A lysine on one strand of the cell division protein ZapA, from a Bacteroidota bacterium, stood out at this site: three glutamates of the starting antibody Fv formed salt bridges with it. All structures and binding outcomes described here came from computed models of the complex, and none was measured.

Target sequence: MKDKLSIKVSIAGRIYPVTIERSEEENVRKAVKAINEKVSDYEKNFDIKDRQDLLAMASLNFASKSVELEHSSHKDERSILDRLEKADKLISAELGR

Starting design: VH: QVQLQESGAEVMKPGASVKISCKATGYSITEGIMEWVKQRPGHGLEWIGEIWVRLGFIYYNEKFKGKATFTADTSSNTAYMQLSSLTSEDSAVYYCARETPDDHYWGQGTTLTVSS VL: DIELTQSPATLSVTPGDSVSLSCRASQSVDDELHWYQQKSHESPRLLIKYATTLQSGIPSRFSGSGSGTDFTLSINSVETEDFGMYFCQQGYFVHSTFGGGTKLEIK

A model of the two together, with the target as the first chain:
């Protein structure tokens, strides 16, 4: 509770009160900036004026990136595990096991 | 054009309650938050709290918990603030306000005088 | 609660002078600092939003600067219509706060 903050953020022309963890404040502010930049890009490049449409497209963009990051993280973990397994096999062979 | 029209001046006795209205035109009060601000004669501005009408979130300045109560009537596009158990310290001008990234809109103010 | 300290409390000037008004926040409010003018018996009027952005319809002699904790409102060549109260407000937190104000008055 005492590690919570209630802040105001502006998203797509509307102000929202949000309650966040104090440790996440900087990340939340960066995320808001990224959303608004993407909304502005869609509005300018595709002549979209409807707020719901703008937010839907921005949401898809960021959700797609999140899914990609999830897949990349799993691949990195598997690669590390594969390298550890290979090292273990080499060590076992040298010891006559 | 966005406009906020508050109810007229009130003269009240200590211990009474008063309900100040803030009628919005030019936008729907469900589109954002409505704030309430107190200004005593010769003093600065003091935030009382806010209501996010669509989602029903209400935030009070701790000093005003139990003193102020926010409500809204979407059919009349009107926000309300009730002040209870009035004392002379409640004598002030009260504003409703709407903040957007593009502009900040203020009601004309409601003068409340609490006297015995 | 975050405090906004405005200085000076009163600023007496002659039309044509250039002035600076200070607003200091007790903790960072990033760029979520706004400046208002309030004339006698009127509602506050937004002058500067997000520390530096001049509001539409406000004369260009008004400007804002700063970020974080230290903010300045500047008026280049004060005009007679500029006399009145000036407030800063932080919109960073849900619990909004206002500075105590600076009175700009004729010398």
């Amino acid at each position: 509770m005492k590690d919570k903050l209630s802040i105001k953020v502006s998203i797509a022309g509307r102000i929202y009160p949000v309650t966040i963890e104090r440790s996440e404040e900087e990340n939340v502010r960066k995320a808001v900036k990224a959303i608004n930049e993407k909304v502005s890009d869609y509005e300018k490049n595709f002549d979209i004026k409807d707020r719901q449409d703008l937010l839907a497209m921005a949401s898809l963009n960021f959700a797609s990136k999140s899914v990609e990051l999830e897949h990349s993280s799993h691949k990195d973990e598997r690669s590390i595990l594969d390298r550890l397994e290979k090292a273990d096999k080499l060590i076992s062979a040298e010891l006559g096991r | 054009q966005v406009q906020l029209q508050e109810s007229g001046a009130e003269v009240m006795k200590p211990g009474a309650s008063v309900k100040i209205s803030c009628k919005a035109t030019g936008y729907s009060i469900t589109e954002g938050i409505m704030e309430w601000v107190k200004q005593r004669p010769g003093h600065g501005l003091e935030w009382i709290g806010e209501i996010w009408v669509r989602l029903g979130f209400i935030y009070y300045n701790e000093k005003f918990k139990g003193k102020a109560t926010f409500t809204a009537d979407t059919s009349s596009n009107t926000a309300y603030m009730q002040l209870s158990s009035l004392t002379s310290e409640d004598s002030a001008v009260y504003y409703c306000a709407r903040e957007t990234p593009d502009d900040h809109y203020w009601g004309q103010g409601t003068t409340l005088t609490v006297s015995s | 609660d975050i405090e906004l300290t405005q200085s000076p409390a009163t600023l007496s000037v002659t039309p044509g002078d250039s002035v600076s008004l200070s607003c200091r926040a007790s903790q960072s409010v990033d760029d979520e600092l706004h400046w208002y003018q309030q004339k006698s018996h009127e509602s506050p009027r937004l002058l500067i939003k997000y520390a530096t952005t001049l509001q539409s319809g406000i004369p260009s002699r008004f400007s804002g600067s700063g970020s974080g904790t230290d903010f300045t409102l500047s008026i280049n060549s004060v005009e007679t219509e500029d006399f009145g109260m000036y407030f800063c407000q932080q919109g960073y937190f849900v619990h909004s706060t206002f500075g105590g104000g600076t009175k700009l008055e004729i010398k």

Numbering runs sequentially along each chain, without an antibody scheme. The lysine was target K8, and its partners were heavy-chain E35, E50 and E99. The heavy-chain loops also covered target G13 to P17, while light-chain CDR-L3 lay along target S6 to K8 and reached the helical residues E25 and R29.

## Step 1: light-chain 94

The binder with V to K at light-chain position 94 was predicted to bind less avidly than the incumbent, here the starting design. The valine had made a backbone hydrogen bond with target S6 and nestled against S6, I7 and P17. The lysine variant could not be placed reliably, so a poor fit for its long, charged side chain was only an inference.

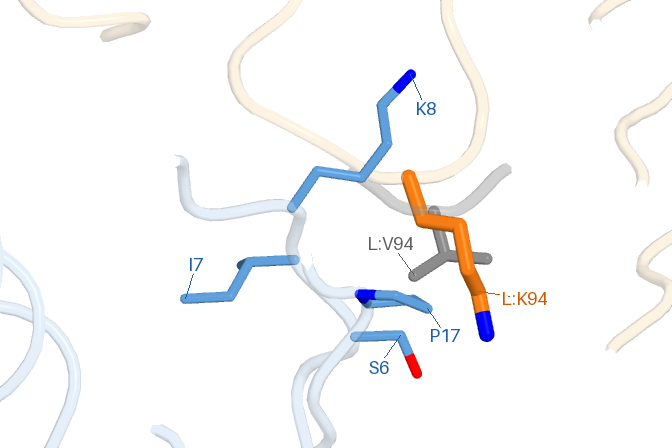
V to K at light-chain position 94, with the old side chain gray, the new one orange, and target S6, I7, K8 and P17 blue. Dashes in these pictures mark polar contacts in a single prediction; the description keeps to bonds found in a majority of the models.

## Step 2: heavy-chain 52, light-chain 93

With W to Y at heavy-chain position 52 and F to Y at light-chain position 93, modelled binding was enhanced. Heavy-chain Y52, in CDR-H2, kept the packing against target Y16 and P17 and added a hydrogen bond to R14. Light-chain Y93 extended its packing from target I7 to L5 and E25, and hydrogen-bonded to E25, which light-chain Y92 released. Heavy-chain L55 also met target Y16. Either new hydroxyl may have helped, and both substitutions were carried forward.

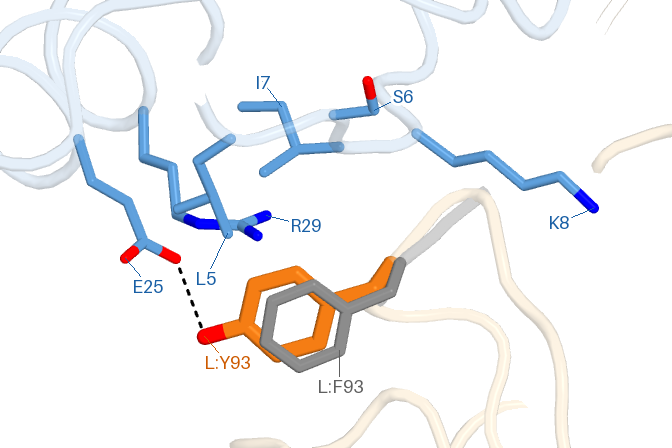
F to Y at light-chain position 93, with target L5, I7, E25 and R29.

## Step 3: heavy-chain 31 and 52

Where E to Y at heavy-chain position 31 accompanied Y to I at position 52, predicted affinity fell sharply. Both original residues had hydrogen-bonded to target R14, and the ring at 52 had rested on target Y16 and P17. No dependable complex emerged, and the loss could not be assigned to either substitution. The incumbent stayed.

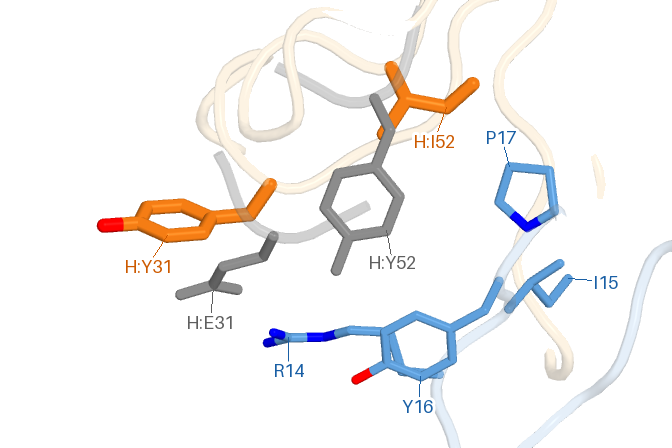
E to Y at heavy-chain position 31 and Y to I at position 52, with target R14, I15, Y16 and P17.

## Step 4: light-chain 94

The V to H substitution at light-chain position 94 greatly reduced computed affinity. Histidine yielded no trustworthy binding geometry. Its broad, polar ring plausibly suited the space among target S6, I7 and P17 poorly, and the compact valine was retained.

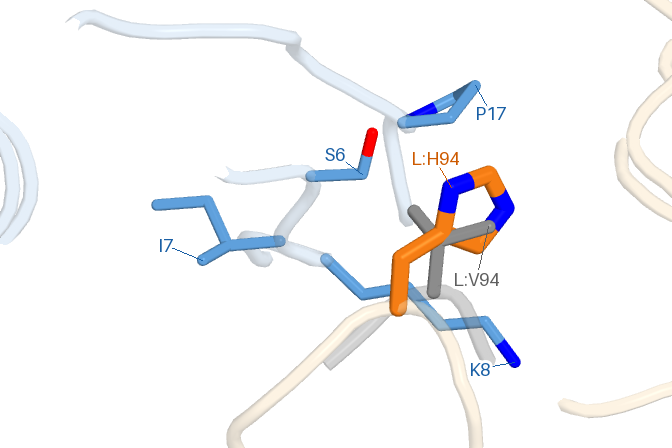
V to H at light-chain position 94, beside target S6, I7, K8 and P17.

## Step 5: heavy-chain 52

After Y to R at heavy-chain position 52, the complex was expected to form far less readily. Tyrosine had offered a flat face to target Y16 and P17 and a hydrogen bond to R14. Arginine presumably gave up that ring packing and brought positive charge near R14, although the model was too uncertain to show it. Tyrosine stayed.

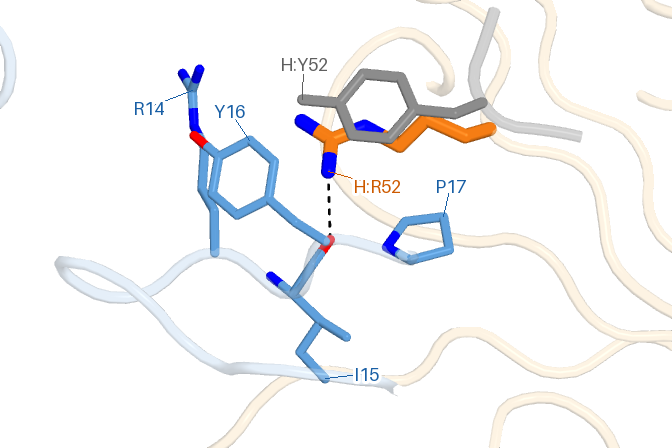
Y to R at heavy-chain position 52, near target R14, I15, Y16 and P17.

## Step 6: light-chain 94

The binder with V to D at light-chain position 94 was predicted to bind far less avidly than the incumbent. Its placement on the target was unresolved. Burying a carboxylate where valine had met the nonpolar target I7 and P17 would probably cost hydration with little return, and the substitution was dropped.

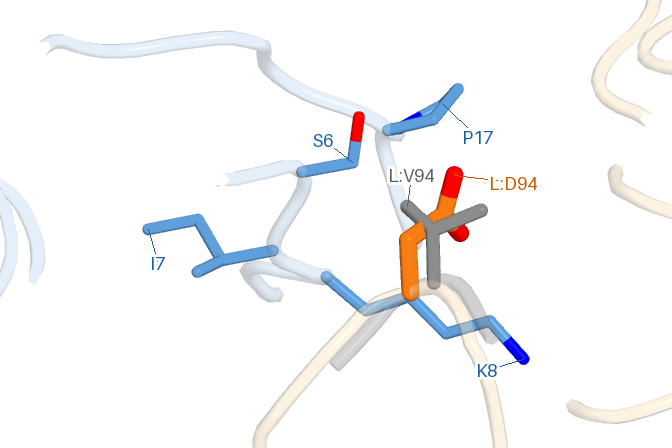
V to D at light-chain position 94, with target S6, I7, K8 and P17.

## Step 7: heavy-chain 101

With P to V at heavy-chain position 101, computed binding was enhanced. This CDR-H3 residue lay against target G13 and I15 both before and after, so the contacts did not explain the gain. Removing the proline ring may have freed the loop while preserving a nonpolar surface. Valine entered the incumbent.

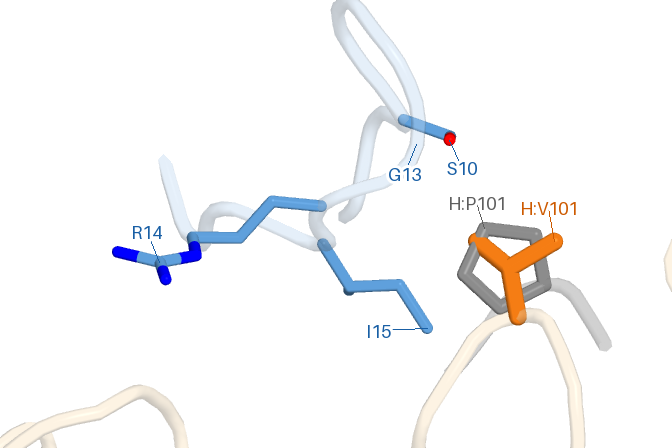
P to V at heavy-chain position 101, with target S10, G13, R14 and I15.

## Step 8: light-chain 94

Where V to I was made at light-chain position 94, predicted affinity slipped. Isoleucine kept the valine's contacts and also reached target K8. However, light-chain Y92 lost its backbone hydrogen bond with K8, and heavy-chain Y52 came away from target Y16. One extra carbon seemed enough to disturb the neighbouring fit, and valine remained.

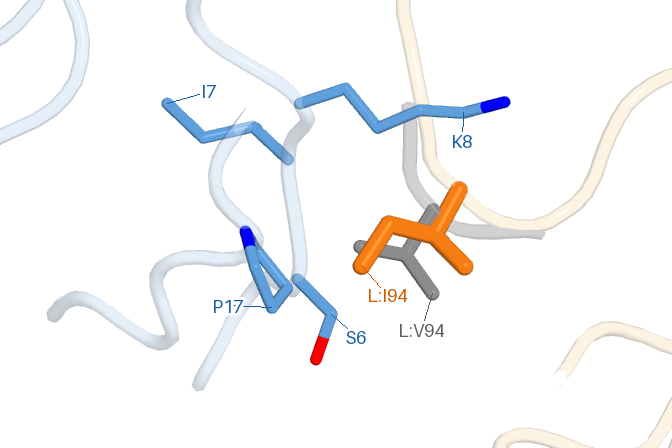
V to I at light-chain position 94, beside target S6, I7, K8 and P17.

## Step 9: heavy-chain 50

The E to D substitution at heavy-chain position 50 was roughly neutral for modelled affinity. The shorter acid still formed the salt bridge from CDR-H2 to target K8, suggesting that the flexible lysine tolerated some difference in reach. The incumbent kept glutamate.

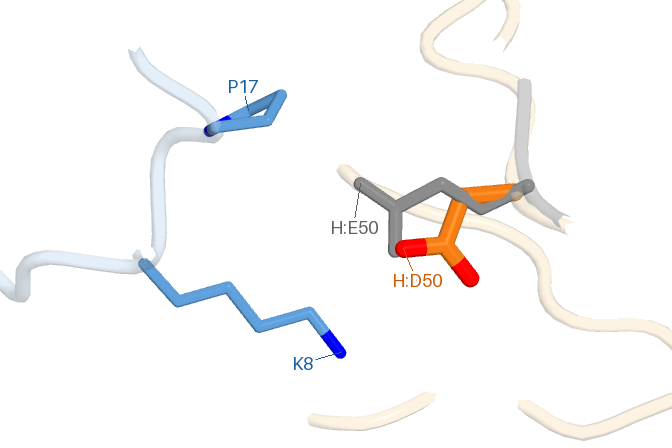
E to D at heavy-chain position 50, with target K8 and P17.

## Step 10: heavy-chain 59 and 101

After Y to D at heavy-chain position 59 and V to A at position 101, the complex was expected to form less readily. The tyrosine had touched target S6 and P17 and hydrogen-bonded to T19, whereas aspartate found no lasting partner. Alanine gained a backbone hydrogen bond with target G13 but lost I15. Thinner packing at either position could have been responsible, and neither substitution was kept.

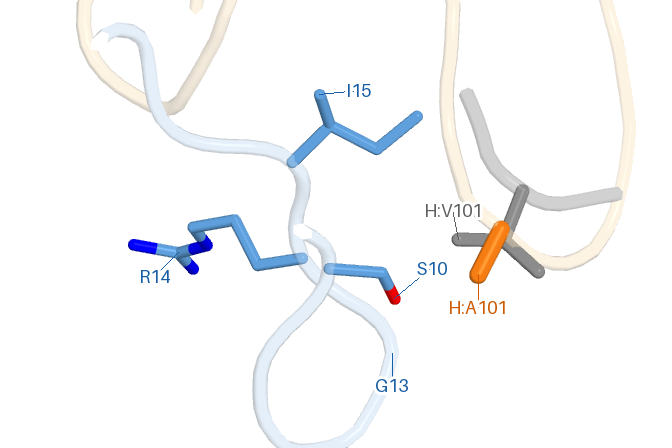
V to A at heavy-chain position 101, near target S10, G13, R14 and I15.

## Step 11: heavy-chain 50, light-chain 92

The predicted affinity conferred by E to Y at heavy-chain position 50 and Y to N at light-chain position 92 trailed the incumbent's. Heavy-chain Y50 traded the salt bridge with target K8 for contact with P17. Light-chain N92 preserved the hydrogen bonds to target K8 and R29 but lost the packing against R29.

Elsewhere, heavy-chain I33 left target I15 and heavy-chain Y59 left target S6 and P17, while heavy-chain E31 picked up a backbone hydrogen bond to target R14. Lost charge pairing and lost packing were both plausible causes, and the pair was dropped.

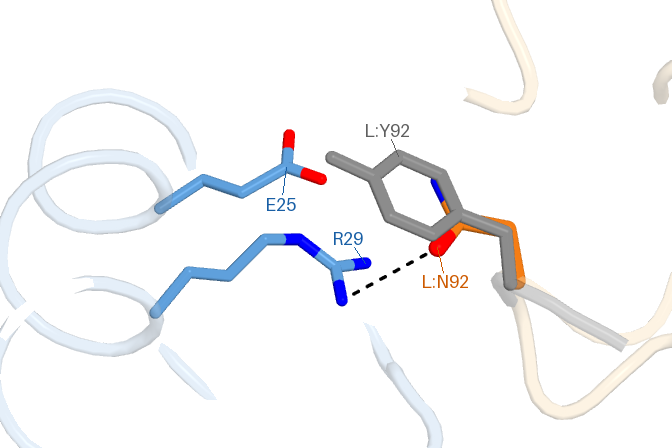
Y to N at light-chain position 92, with target E25 and R29.

## Step 12: heavy-chain 99

The binder with E to L at heavy-chain position 99 was predicted to bind more avidly than the incumbent. The contacts alone did not account for this: glutamate had bridged to target K8 and packed against I15, while leucine only grazed I15. With two other acids already serving K8, a third may have cost more in desolvation and repulsion than it returned. Leucine was carried forward.

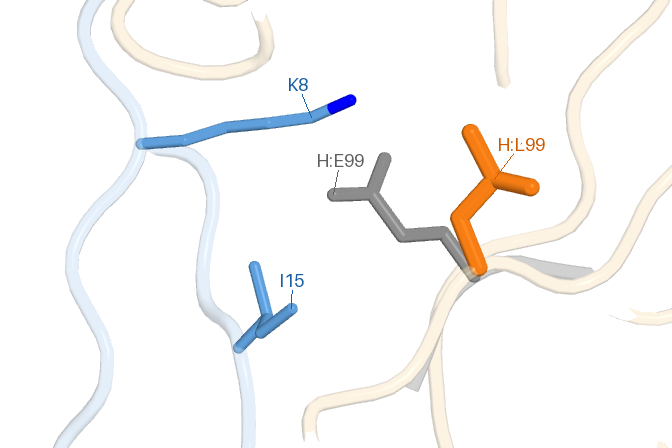
E to L at heavy-chain position 99, with target K8 and I15.

## Step 13: heavy-chain 52 and 101

With Y to F at heavy-chain position 52 and V to A at position 101, modelled binding was reduced. Phenylalanine covered target Y16 and P17, where tyrosine by then met only Y16. Alanine replaced valine's packing against target G13 and I15 with glancing contacts to those residues and S10. That loosening was a possible cause, though neither substitution was tested alone. The incumbent stood.

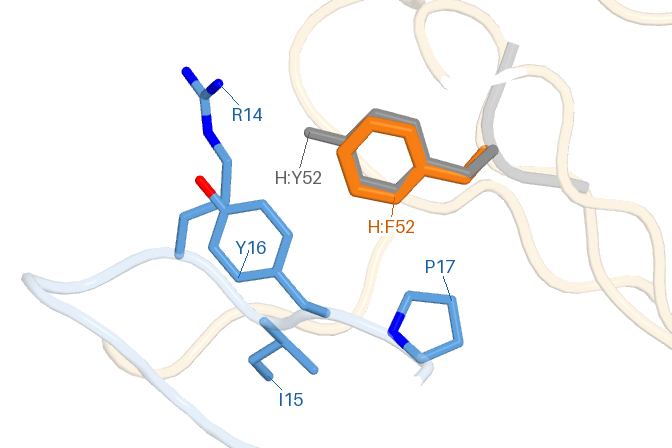
Y to F at heavy-chain position 52, beside target R14, I15, Y16 and P17.

## Step 14: heavy-chain 59

Where Y to G was made at heavy-chain position 59, computed affinity was essentially preserved. Glycine maintained none of the tyrosine's contacts with target S6, P17 and T19, which suggested that they brought little net benefit. Tyrosine nevertheless stayed in the incumbent.

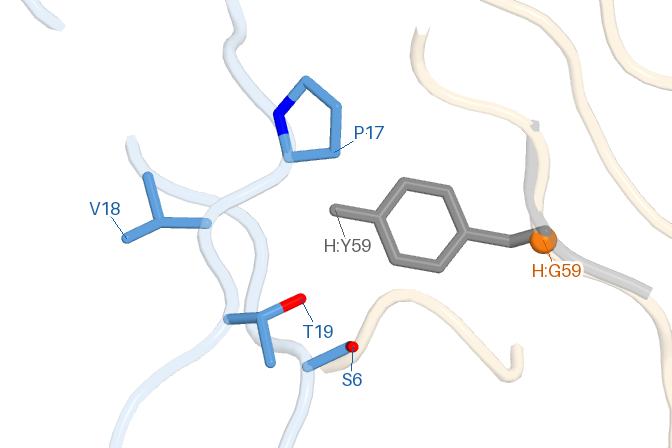
Y to G at heavy-chain position 59, with target S6, P17, V18 and T19.

## Step 15: heavy-chain 101

The V to I substitution at heavy-chain position 101 was about neutral for predicted affinity. Both branched, nonpolar side chains rested against target G13 and I15, so this spot apparently had room for another carbon without rewarding it. Valine was retained.

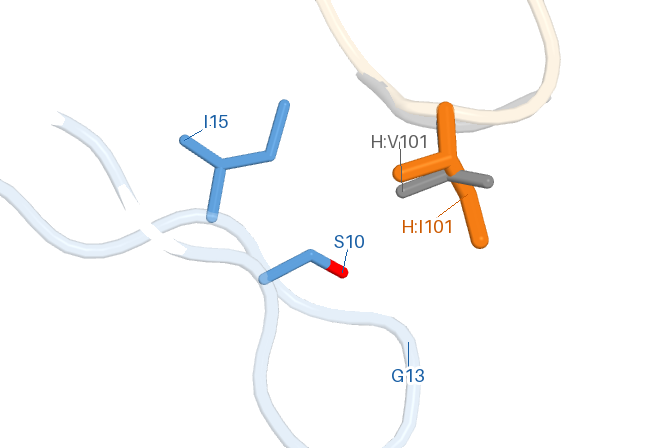
V to I at heavy-chain position 101, near target S10, G13 and I15.

## Step 16: heavy-chain 59

After Y to M at heavy-chain position 59, the complex was expected to form about as readily. Methionine held on to target S6 but gave up P17 and the hydrogen bond to T19, again implying that those contacts were dispensable. The incumbent was unchanged.

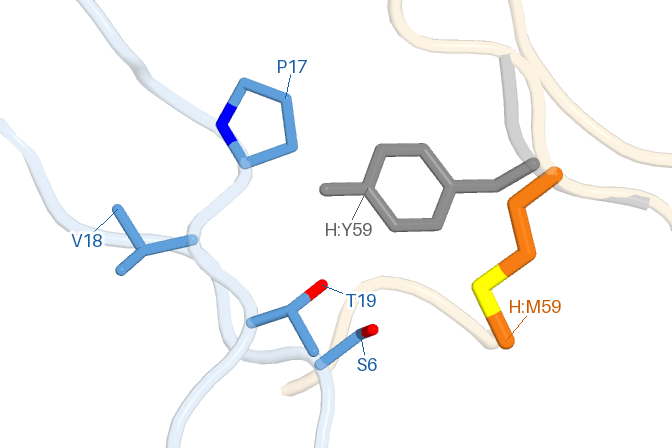
Y to M at heavy-chain position 59, with target S6, P17, V18 and T19.

## Step 17: heavy-chain 99

The modelled affinity conferred by L to H at heavy-chain position 99 trailed the incumbent's. Both residues merely brushed target I15, leaving the difference unexplained by contacts. A preference for a nonpolar side chain would fit both this result and the one for glutamate. Leucine stayed.

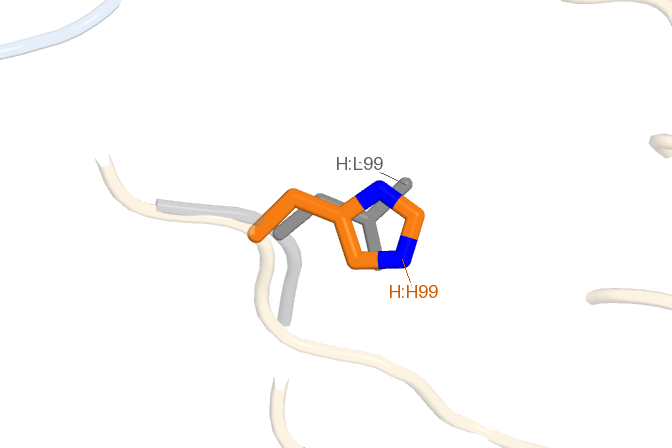
L to H at heavy-chain position 99, with no target residue near enough to be drawn.

## The resulting design

The best design overall came from step 12 and was predicted to bind far better than the start. It carried W to Y at heavy-chain position 52, E to L at 99 and P to V at 101, together with F to Y at light-chain position 93.

Final design: VH: QVQLQESGAEVMKPGASVKISCKATGYSITEGIMEWVKQRPGHGLEWIGEIYVRLGFIYYNEKFKGKATFTADTSSNTAYMQLSSLTSEDSAVYYCARLTVDDHYWGQGTTLTVSS VL: DIELTQSPATLSVTPGDSVSLSCRASQSVDDELHWYQQKSHESPRLLIKYATTLQSGIPSRFSGSGSGTDFTLSINSVETEDFGMYFCQQGYYVHSTFGGGTKLEIK

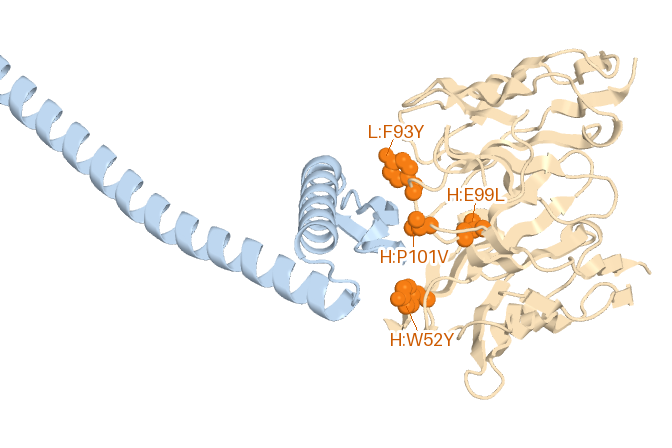
The whole final complex, with the target pale blue, the binder pale orange and side chains that differ from the start as orange spheres.

On the light-chain side, the predictions favored backbone pairing of Y92 and V94 with target K8 and S6, and tyrosines at 92 and 93 reaching target R29 and E25. Light-chain position 94 called for a small, nonpolar side chain: lysine and even isoleucine lowered predicted affinity, and histidine and aspartate lowered it greatly.

On the heavy-chain side, the favored design met target K8 with acids at 35 and 50, either glutamate or aspartate serving at 50, and placed leucine at 99. It presented a tyrosine ring at 52 to target Y16, and valine or isoleucine at 101 suited target G13 and I15. Heavy-chain I33, L55 and F57 added nonpolar contacts but, like E35, were never varied, while position 59 accepted glycine or methionine.

The predictions argued against arginine at heavy-chain 52 and glutamate or histidine at 99. Less certainly, because they appeared only in pairs, they also disfavored light-chain N92 and heavy-chain Y31, Y50, I52, F52, D59 and A101.